Supplementary Note: Stepwise mutation of a nanobody directed at a ParE toxin from Cytophagales

The target was the ParE toxin of a type II toxin-antitoxin system, parDE, from Cytophagales; the chain used may be a single domain of the full protein. In such systems the toxin is held in check by its partner antitoxin.

The site on the toxin was built around a short stretch of chain running from a strand (Arg8, Tyr9) through a loop residue (Asn10) into a helix (Pro11, His12, Ile13, Tyr14, Leu15, Ile17). A second helix supplied Ile38, Glu42 and Leu45, and another strand supplied Phe86. Most of this surface was apolar or aromatic, with two charged residues of opposite sign, Arg8 and Glu42.

Target sequence: MDFNFELRYNPHIYLDIQKAVDFYTEETKSDQLGRRFIQHVEITLSKLNQAALNYQVRFDDVRMIPVPSFPFLVHYRVSEETNTVFVEAIFHVRENPETWQTRLKK

The binder was a nanobody of 118 residues, numbered sequentially along the chain rather than by an antibody scheme.

Starting binder sequence: QVQLQESGGGLVQAGGSLRLSCAASGTTLSSYINGWYRQAPGKERELVAGINTDGGTTYADSVKSRFTISRDNAKNTVYLQMNSLKPEDTAVYYCAAFKIRRLLTEYWGQGTQVTVSS

In the starting model, CDR3 of the binder carried much of the contact. Its Phe98 lay against the target's Pro11 and Tyr14, Ile100 against Tyr9, Ile13 and Leu45, and Leu104 against Tyr14 and Ile38, while Glu106 hydrogen-bonded to Tyr14. In CDR2, Asn52 hydrogen-bonded to the backbone of Tyr9, Asp54 formed a salt bridge with Arg8, and Thr58 touched Pro11. Ile33 of CDR1 and the framework residues Tyr37, Leu47 and Trp108 completed the interface.

All structures were computed models, and whether a mutation strengthened, weakened or left binding unchanged was likewise judged by computation, not by measurement. Each step below was compared with the reference, meaning the best design up to that point.

Step 1. Asp54Tyr in CDR2 was combined with Arg101Lys in CDR3. The double mutant came out behind the starting design in the prediction, so the reference was unchanged. Asp54 had formed a salt bridge with the target's Arg8, whereas Arg101 had only grazed Glu42. No reliable model of the mutant interface was obtained, so its new contacts are unknown. Tyrosine cannot replace the negative charge of aspartate, and losing that charge beside Arg8 may have contributed, although the two mutations were not separated.

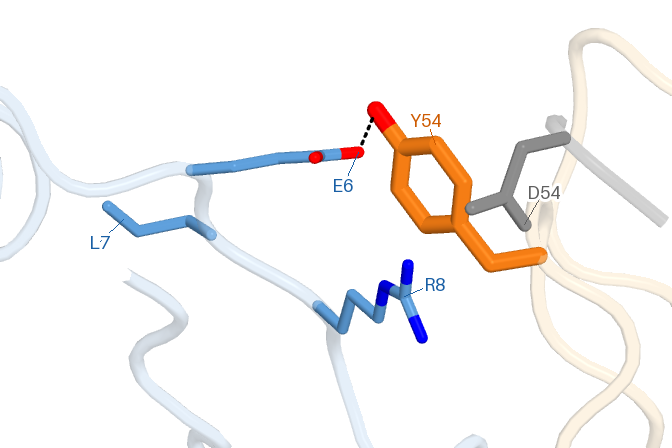
Close-up of Asp54Tyr near the target residues Glu6, Leu7 and Arg8, with the old side chain in gray, the new one in orange and the target's residues in blue. The close-ups each come from a single predicted structure, whose polar contacts are dashed; the text counts only contacts that most of the models share.

Step 2. Ile33Thr was introduced in CDR1. Predicted affinity rose, and Thr33 was carried into the reference. Ile33 had rested on both Tyr9 and Pro11 of the target; the smaller, more polar threonine kept only the contact with Pro11. The modelled contacts therefore do not explain the gain, since the mutation removed an apolar contact and added none in its place.

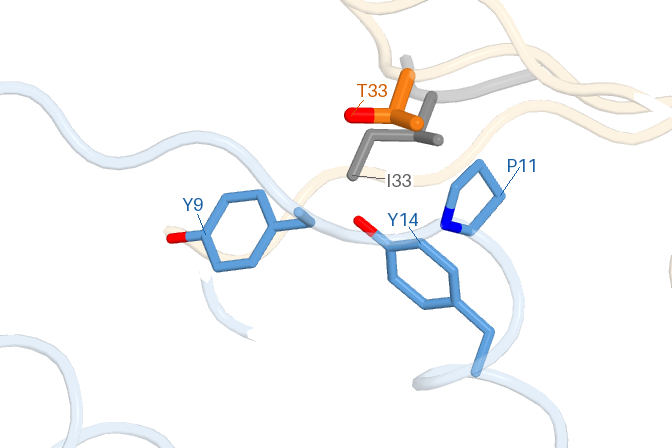
Close-up of Ile33Thr with the target residues Tyr9, Pro11 and Tyr14.

Step 3. Leu103Lys was made in CDR3, near the target's Glu42. The prediction put the mutant level with the reference, which was kept as it was. Leu103 had made only marginal contact with Glu42, and Lys103 did no more. A positive charge near a glutamate might have been expected to help, but the modelled side chain did not engage it firmly, which probably accounts for the flat result.

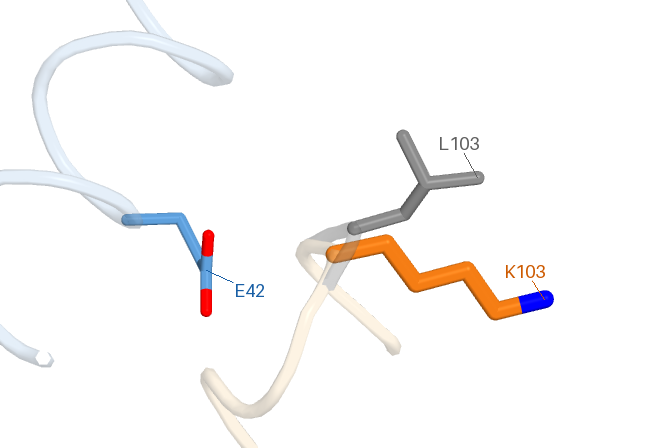
Close-up of Leu103Lys with the target residue Glu42.

Step 4. Asn52Ile was tested in CDR2. Alone, it fell behind the reference in the prediction and was not retained. Asn52 had touched Arg8 and hydrogen-bonded to the backbone of Tyr9; Ile52 still touched Arg8 but could not make the hydrogen bond. Elsewhere, a backbone hydrogen bond to Glu42 passed from Leu104 to Arg102. The likely cost was the lost polar contact with Tyr9, for which the isoleucine found no new apolar partner in this model.

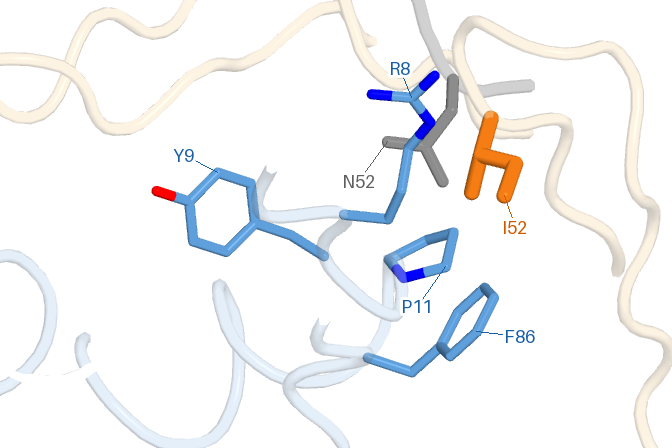
Close-up of Asn52Ile with the target residues Arg8, Tyr9, Pro11 and Phe86.

Step 5. Two CDR2 mutations, Asn52Ser and Thr58Ala, were made together. Predicted affinity fell by a large margin, and both were dropped. In the reference, Asn52 had contacted Arg8 and the backbone of Tyr9, while Thr58 had lain against Pro11. The mutant gave no trustworthy interface model. Both replacements were smaller than the residues they displaced, so lost reach toward the target is a plausible cause, but the pair does not show which position mattered more.

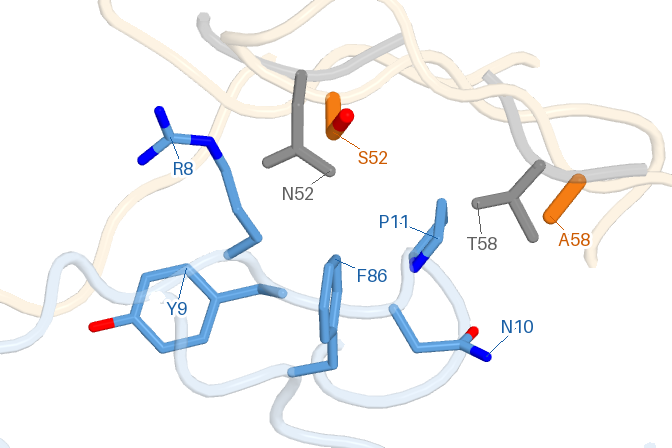
Close-up of Asn52Ser and Thr58Ala with the target residues Arg8, Tyr9, Asn10, Pro11 and Phe86.

Step 6. Thr33Arg in CDR1 was paired with Glu106Ile in CDR3. This combination came out far behind in the prediction, leaving Thr33 and Glu106 in place. Thr33 had rested on Pro11, while Glu106 had no lasting target contact in this version of the reference. The mutant's interface could not be modelled with confidence. A long, charged arginine may have been hard to accommodate where a small threonine had sat, but the contribution of Glu106Ile cannot be separated from it.

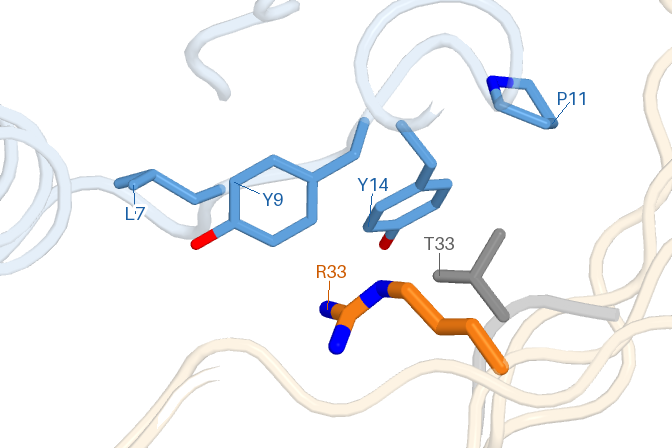
Close-up of Thr33Arg with the target residues Leu7, Tyr9, Pro11 and Tyr14.

Step 7. Leu104Asn was introduced in CDR3. The mutant ranked behind the reference, and Leu104 was retained. The leucine had placed its side chain against Ile38 of the target and had made a backbone hydrogen bond to Glu42. Asn104 kept no lasting contact with the target. An inference consistent with this is that a polar amide was a poor substitute for an apolar side chain facing isoleucine.

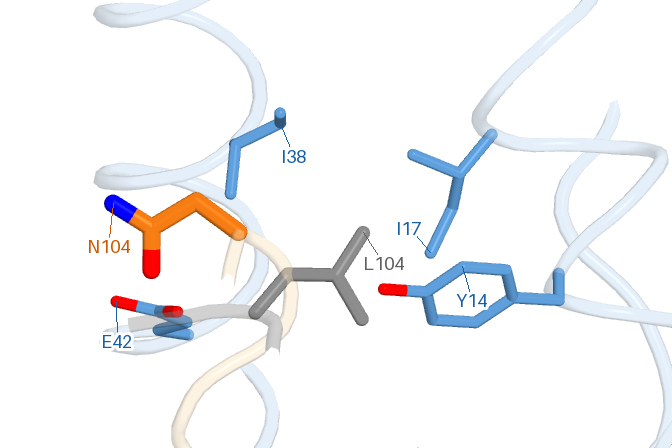
Close-up of Leu104Asn with the target residues Tyr14, Ile17, Ile38 and Glu42.

Step 8. Arg102Ser and Leu103Tyr, neighbours in CDR3, were changed together. No real difference in affinity was predicted, and neither mutation was adopted. Both original residues had made only slight contact with Glu42. Ser102 remained marginal, while Tyr103 gained a hydrogen bond to Glu42 through its backbone. That added bond brought no visible benefit, and the contacts do not show whether one mutation offset the other.

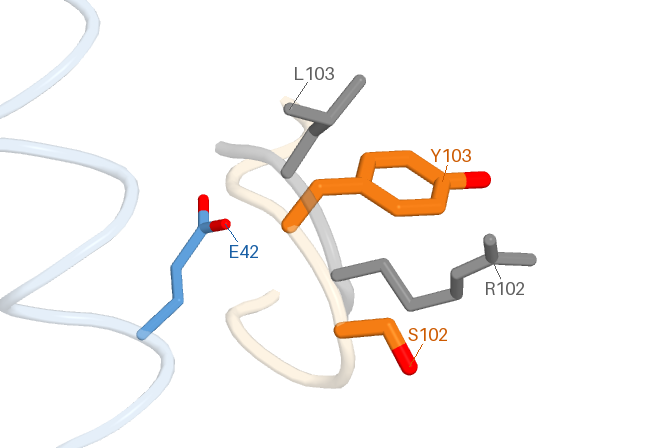
Close-up of Arg102Ser and Leu103Tyr with the target residue Glu42.

Step 9. Phe98Tyr was made in CDR3, a change that adds a single hydroxyl group to the ring. It came out far behind the reference in the prediction, and Phe98 was kept. The phenylalanine had lain against Tyr14 of the target; for the tyrosine, no dependable model was available. The added polar group was probably unwelcome in a contact that had been purely apolar on the binder's side.

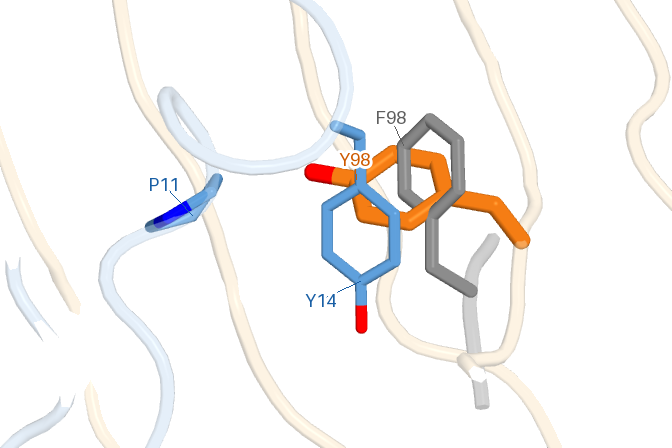
Close-up of Phe98Tyr with the target residues Pro11 and Tyr14.

Step 10. Thr58Asp was tested in CDR2. Predicted affinity fell, and the reference kept Thr58. The threonine had rested on Pro11. Asp58 gave up that contact and instead formed a hydrogen bond with the neighbouring Asn10. The new bond evidently did not repay the loss in the prediction, perhaps because a charged side chain suits the surface beside a proline poorly.

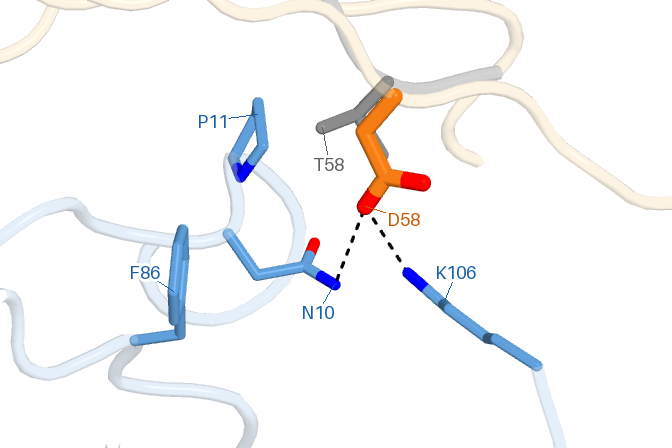
Close-up of Thr58Asp with the target residues Asn10, Pro11, Phe86 and Lys106.

Step 11. Asn52Arg and Asp54Ser were combined in CDR2. The prediction placed the pair far behind the reference, and neither was carried forward. Asn52 had contacted Arg8 and hydrogen-bonded to the backbone of Tyr9, and Asp54 had held its salt bridge with Arg8. No reliable mutant interface emerged. Together the mutations added a positive charge and removed a negative one close to the target's own arginine, so charge repulsion is a reasonable, though unproven, explanation.

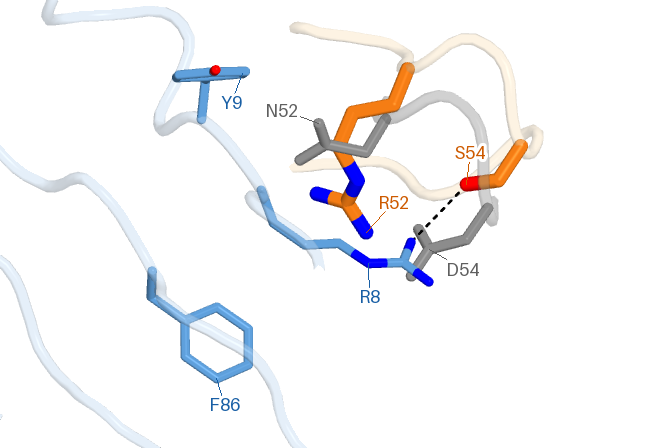
Close-up of Asn52Arg and Asp54Ser with the target residues Arg8, Tyr9 and Phe86.

Step 12. Asn52Ile was tried again, this time with Lys99Ile in CDR3. The pair came out ahead in the prediction, and both isoleucines entered the reference. Ile52 again lost the hydrogen bond to the Tyr9 backbone, but it now touched Phe86 as well as Arg8. Lys99 had made no lasting contact, whereas Ile99 lay against Tyr9, and Thr33 gained a hydrogen bond to the Tyr9 backbone. Because Asn52Ile alone had ranked behind the same reference in step 4, Lys99Ile made the difference in this setting, probably by adding apolar contact. Its effect without Ile52 was not tested.

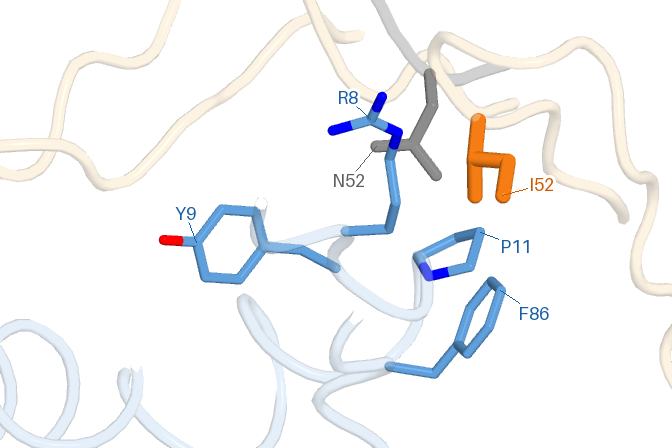
Close-up of Asn52Ile with the target residues Arg8, Tyr9, Pro11 and Phe86.

Step 13. Arg102Gly removed a whole side chain from CDR3. Predicted affinity rose, and Gly102 joined the reference. Arg102 had only skimmed Glu42, and Gly102 did the same. The contacts therefore leave the gain unexplained; they show only that the arginine, despite its charge opposite to that of Glu42, had not been doing appreciable work there.

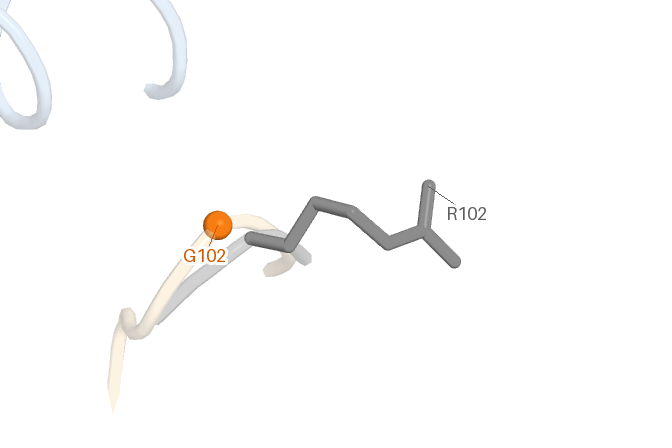
Close-up of Arg102Gly, with no target residue close enough to be drawn.

Step 14. Asn34Tyr in CDR1 was combined with Phe98Asp in CDR3. The double mutant fell far behind in the prediction and was discarded. Asn34 had made only slight contact with Pro11, but Phe98 by this point lay against Tyr9, Pro11, Ile13 and Tyr14. The mutant interface could not be modelled reliably. Placing a charged aspartate among these mostly apolar and aromatic partners probably contributed, in keeping with the poor result for tyrosine at position 98, although the effect of Asn34Tyr was not isolated.

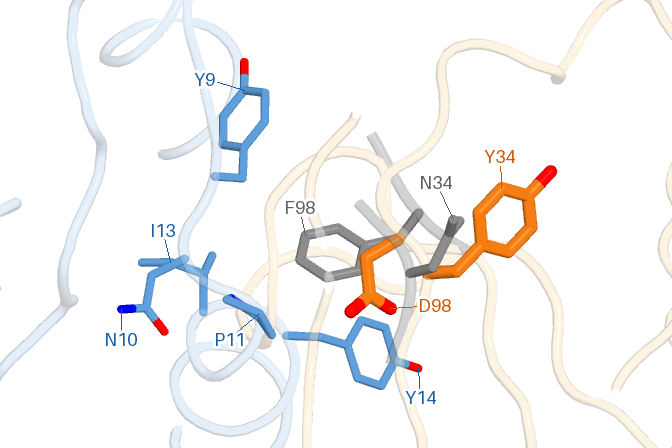
Close-up of Phe98Asp and Asn34Tyr, with the variant laid onto the earlier design's pose, and the target residues Tyr9, Asn10, Pro11, Ile13 and Tyr14.

Step 15. Leu103Lys returned, now together with Glu106Asp, also in CDR3. The combination came out ahead in the prediction, and Lys103 and Asp106 became part of the reference. Lys103 now made a firm contact with Glu42, which its leucine predecessor had barely reached. Asp106 preserved both the hydrogen bond and the close contact that Glu106 had made with Tyr14. Opposite charges at Lys103 and Glu42 may have helped, but Leu103Lys alone had been neutral in an earlier reference, so the gain cannot be assigned to either mutation.

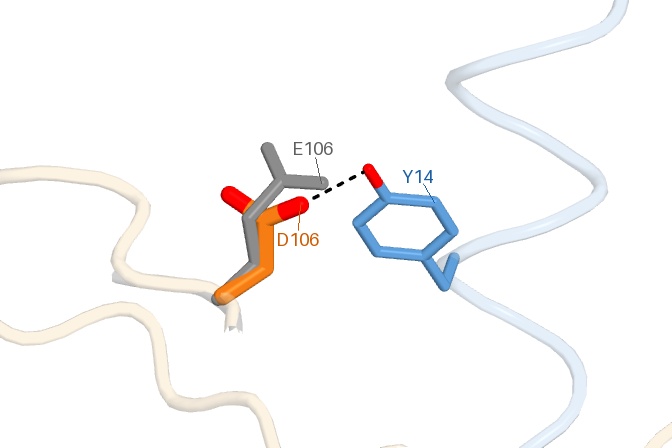
Close-up of Glu106Asp with the target residue Tyr14.

Step 16. Ile100Asn was made in CDR3. It ranked far behind the reference, and Ile100 was kept. The isoleucine had lain against Tyr9, Glu42 and Leu45 and had made a backbone hydrogen bond to Tyr9; Asn100 retained only the contact with Tyr9. Leu104 picked up contacts with Val41, Glu42 and Leu45, while Ile52 lost Phe86 and Phe98 lost Tyr9 and Pro11. A polar side chain was probably a poor match for this largely apolar pocket.

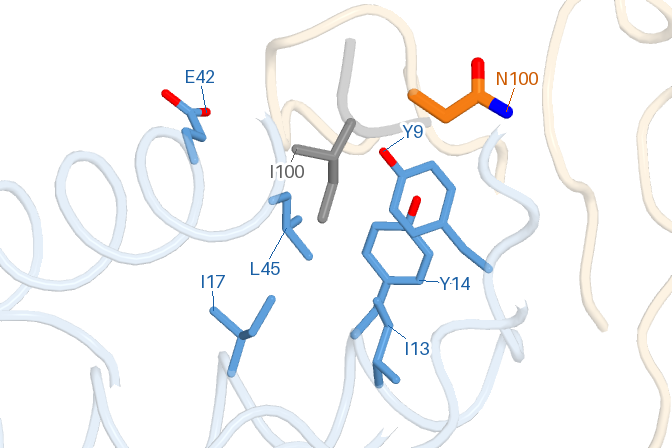
Close-up of Ile100Asn with the target residues Tyr9, Ile13, Tyr14, Ile17, Glu42 and Leu45.

Step 17. Ile52Val trimmed the CDR2 side chain slightly. The mutant was predicted to bind about as well as the reference, which retained Ile52. The isoleucine had touched Arg8, Pro11 and Phe86; valine kept only Pro11. The two side chains are similarly apolar and branched, which may be why the shorter one was tolerated despite its reduced contact.

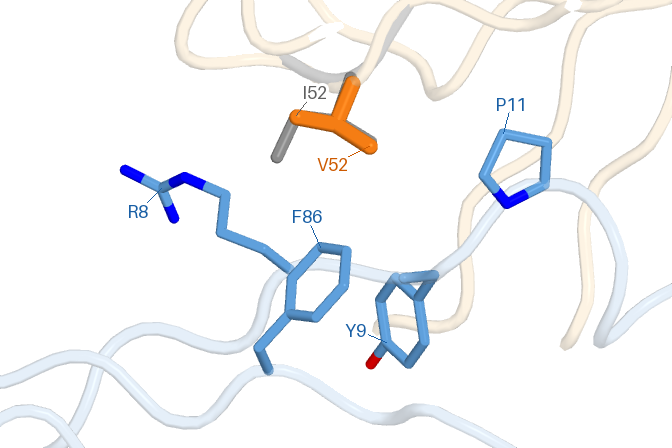
Close-up of Ile52Val with the target residues Arg8, Tyr9, Pro11 and Phe86.

Step 18. Ile100Gly removed the CDR3 side chain at position 100 altogether. Predicted affinity dropped sharply, and the reference stood. Ile100 had contacted Tyr9, Glu42 and Leu45 in addition to its backbone hydrogen bond to Tyr9. No convincing pose was found for the glycine mutant. With no side chain, glycine could not supply the apolar contact, which is the simplest inferred cause.

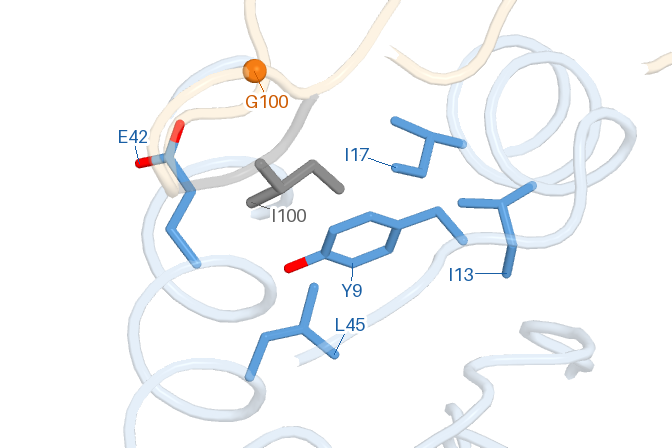
Close-up of Ile100Gly, with the variant laid onto the earlier design's pose, and the target residues Tyr9, Ile13, Ile17, Glu42 and Leu45.

Step 19. Ile100Leu exchanged one apolar side chain for another of equal size but different branching. Even so, it came out far behind in the prediction, and Ile100 remained. Leu100 kept the backbone hydrogen bond to Tyr9 and the contacts with Tyr9, Glu42 and Leu45, and even added Ile17. The contact pattern thus fails to explain the fall; a strict requirement for side-chain shape is one possibility.

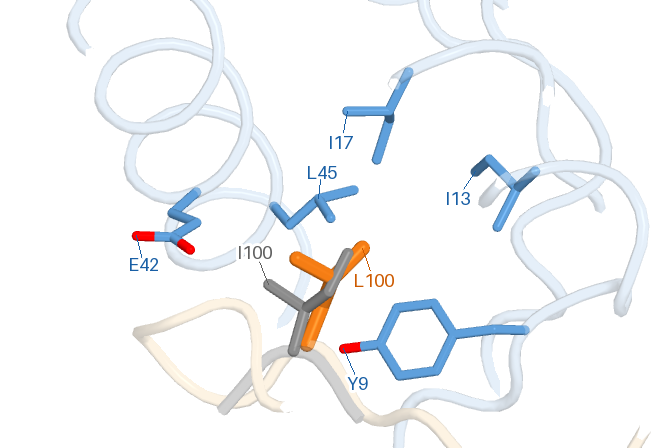
Close-up of Ile100Leu with the target residues Tyr9, Ile13, Ile17, Glu42 and Leu45.

The best design overall was therefore the reference established in step 15. It differed from the starting binder by Ile33Thr, Asn52Ile, Lys99Ile, Arg102Gly, Leu103Lys and Glu106Asp, and it came out far ahead of that binder in the prediction, with a confidently modelled interface.

Final binder sequence: QVQLQESGGGLVQAGGSLRLSCAASGTTLSSYTNGWYRQAPGKERELVAGIITDGGTTYADSVKSRFTISRDNAKNTVYLQMNSLKPEDTAVYYCAAFIIRGKLTDYWGQGTQVTVSS

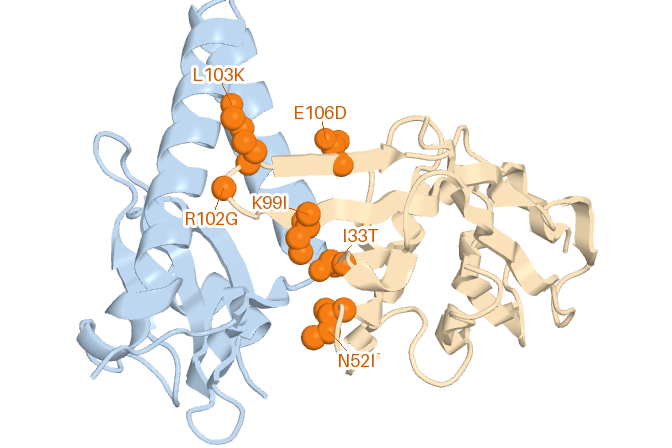
The whole final complex, with the target in pale blue, the binder in pale orange and the side chains that differ from the start shown as orange spheres.

What the predictions favored for this target was an apolar core in CDR3, framed by a few well-placed polar contacts. Position 100 was the most exacting: isoleucine was preferred, and asparagine, glycine and even leucine all fell far behind. Position 98 favored phenylalanine, facing Tyr9, Pro11, Ile13 and Tyr14; tyrosine alone was far worse, and aspartate failed as part of a pair. Position 104 favored leucine against Tyr14 and Ile38, with asparagine behind.

Around Arg8, Tyr9 and Phe86, the predictions favored isoleucine at position 52 when isoleucine also occupied position 99, and valine at 52 was then equally acceptable. Without Ile99, asparagine was the better choice at 52. Serine and arginine at 52 appeared only in poor pairs, so their own effects remain uncertain. A small threonine was favored at 33 over isoleucine, and threonine at 58 over aspartate. Mutations of Asp54 were tested only in losing pairs, which gives a reason for caution there but no proof of its importance.

Near Glu42, glycine was favored over arginine at 102, for reasons the contacts did not reveal. Lysine at 103 was neutral alone and favorable alongside Asp106, where a short acidic side chain kept the hydrogen bond to Tyr14; the separate value of Asp106 remains open. The clearest things to avoid were polar replacements at 98, 100 and 104, and the assumption that a new hydrogen bond will repay lost apolar contact, as Thr58Asp illustrated.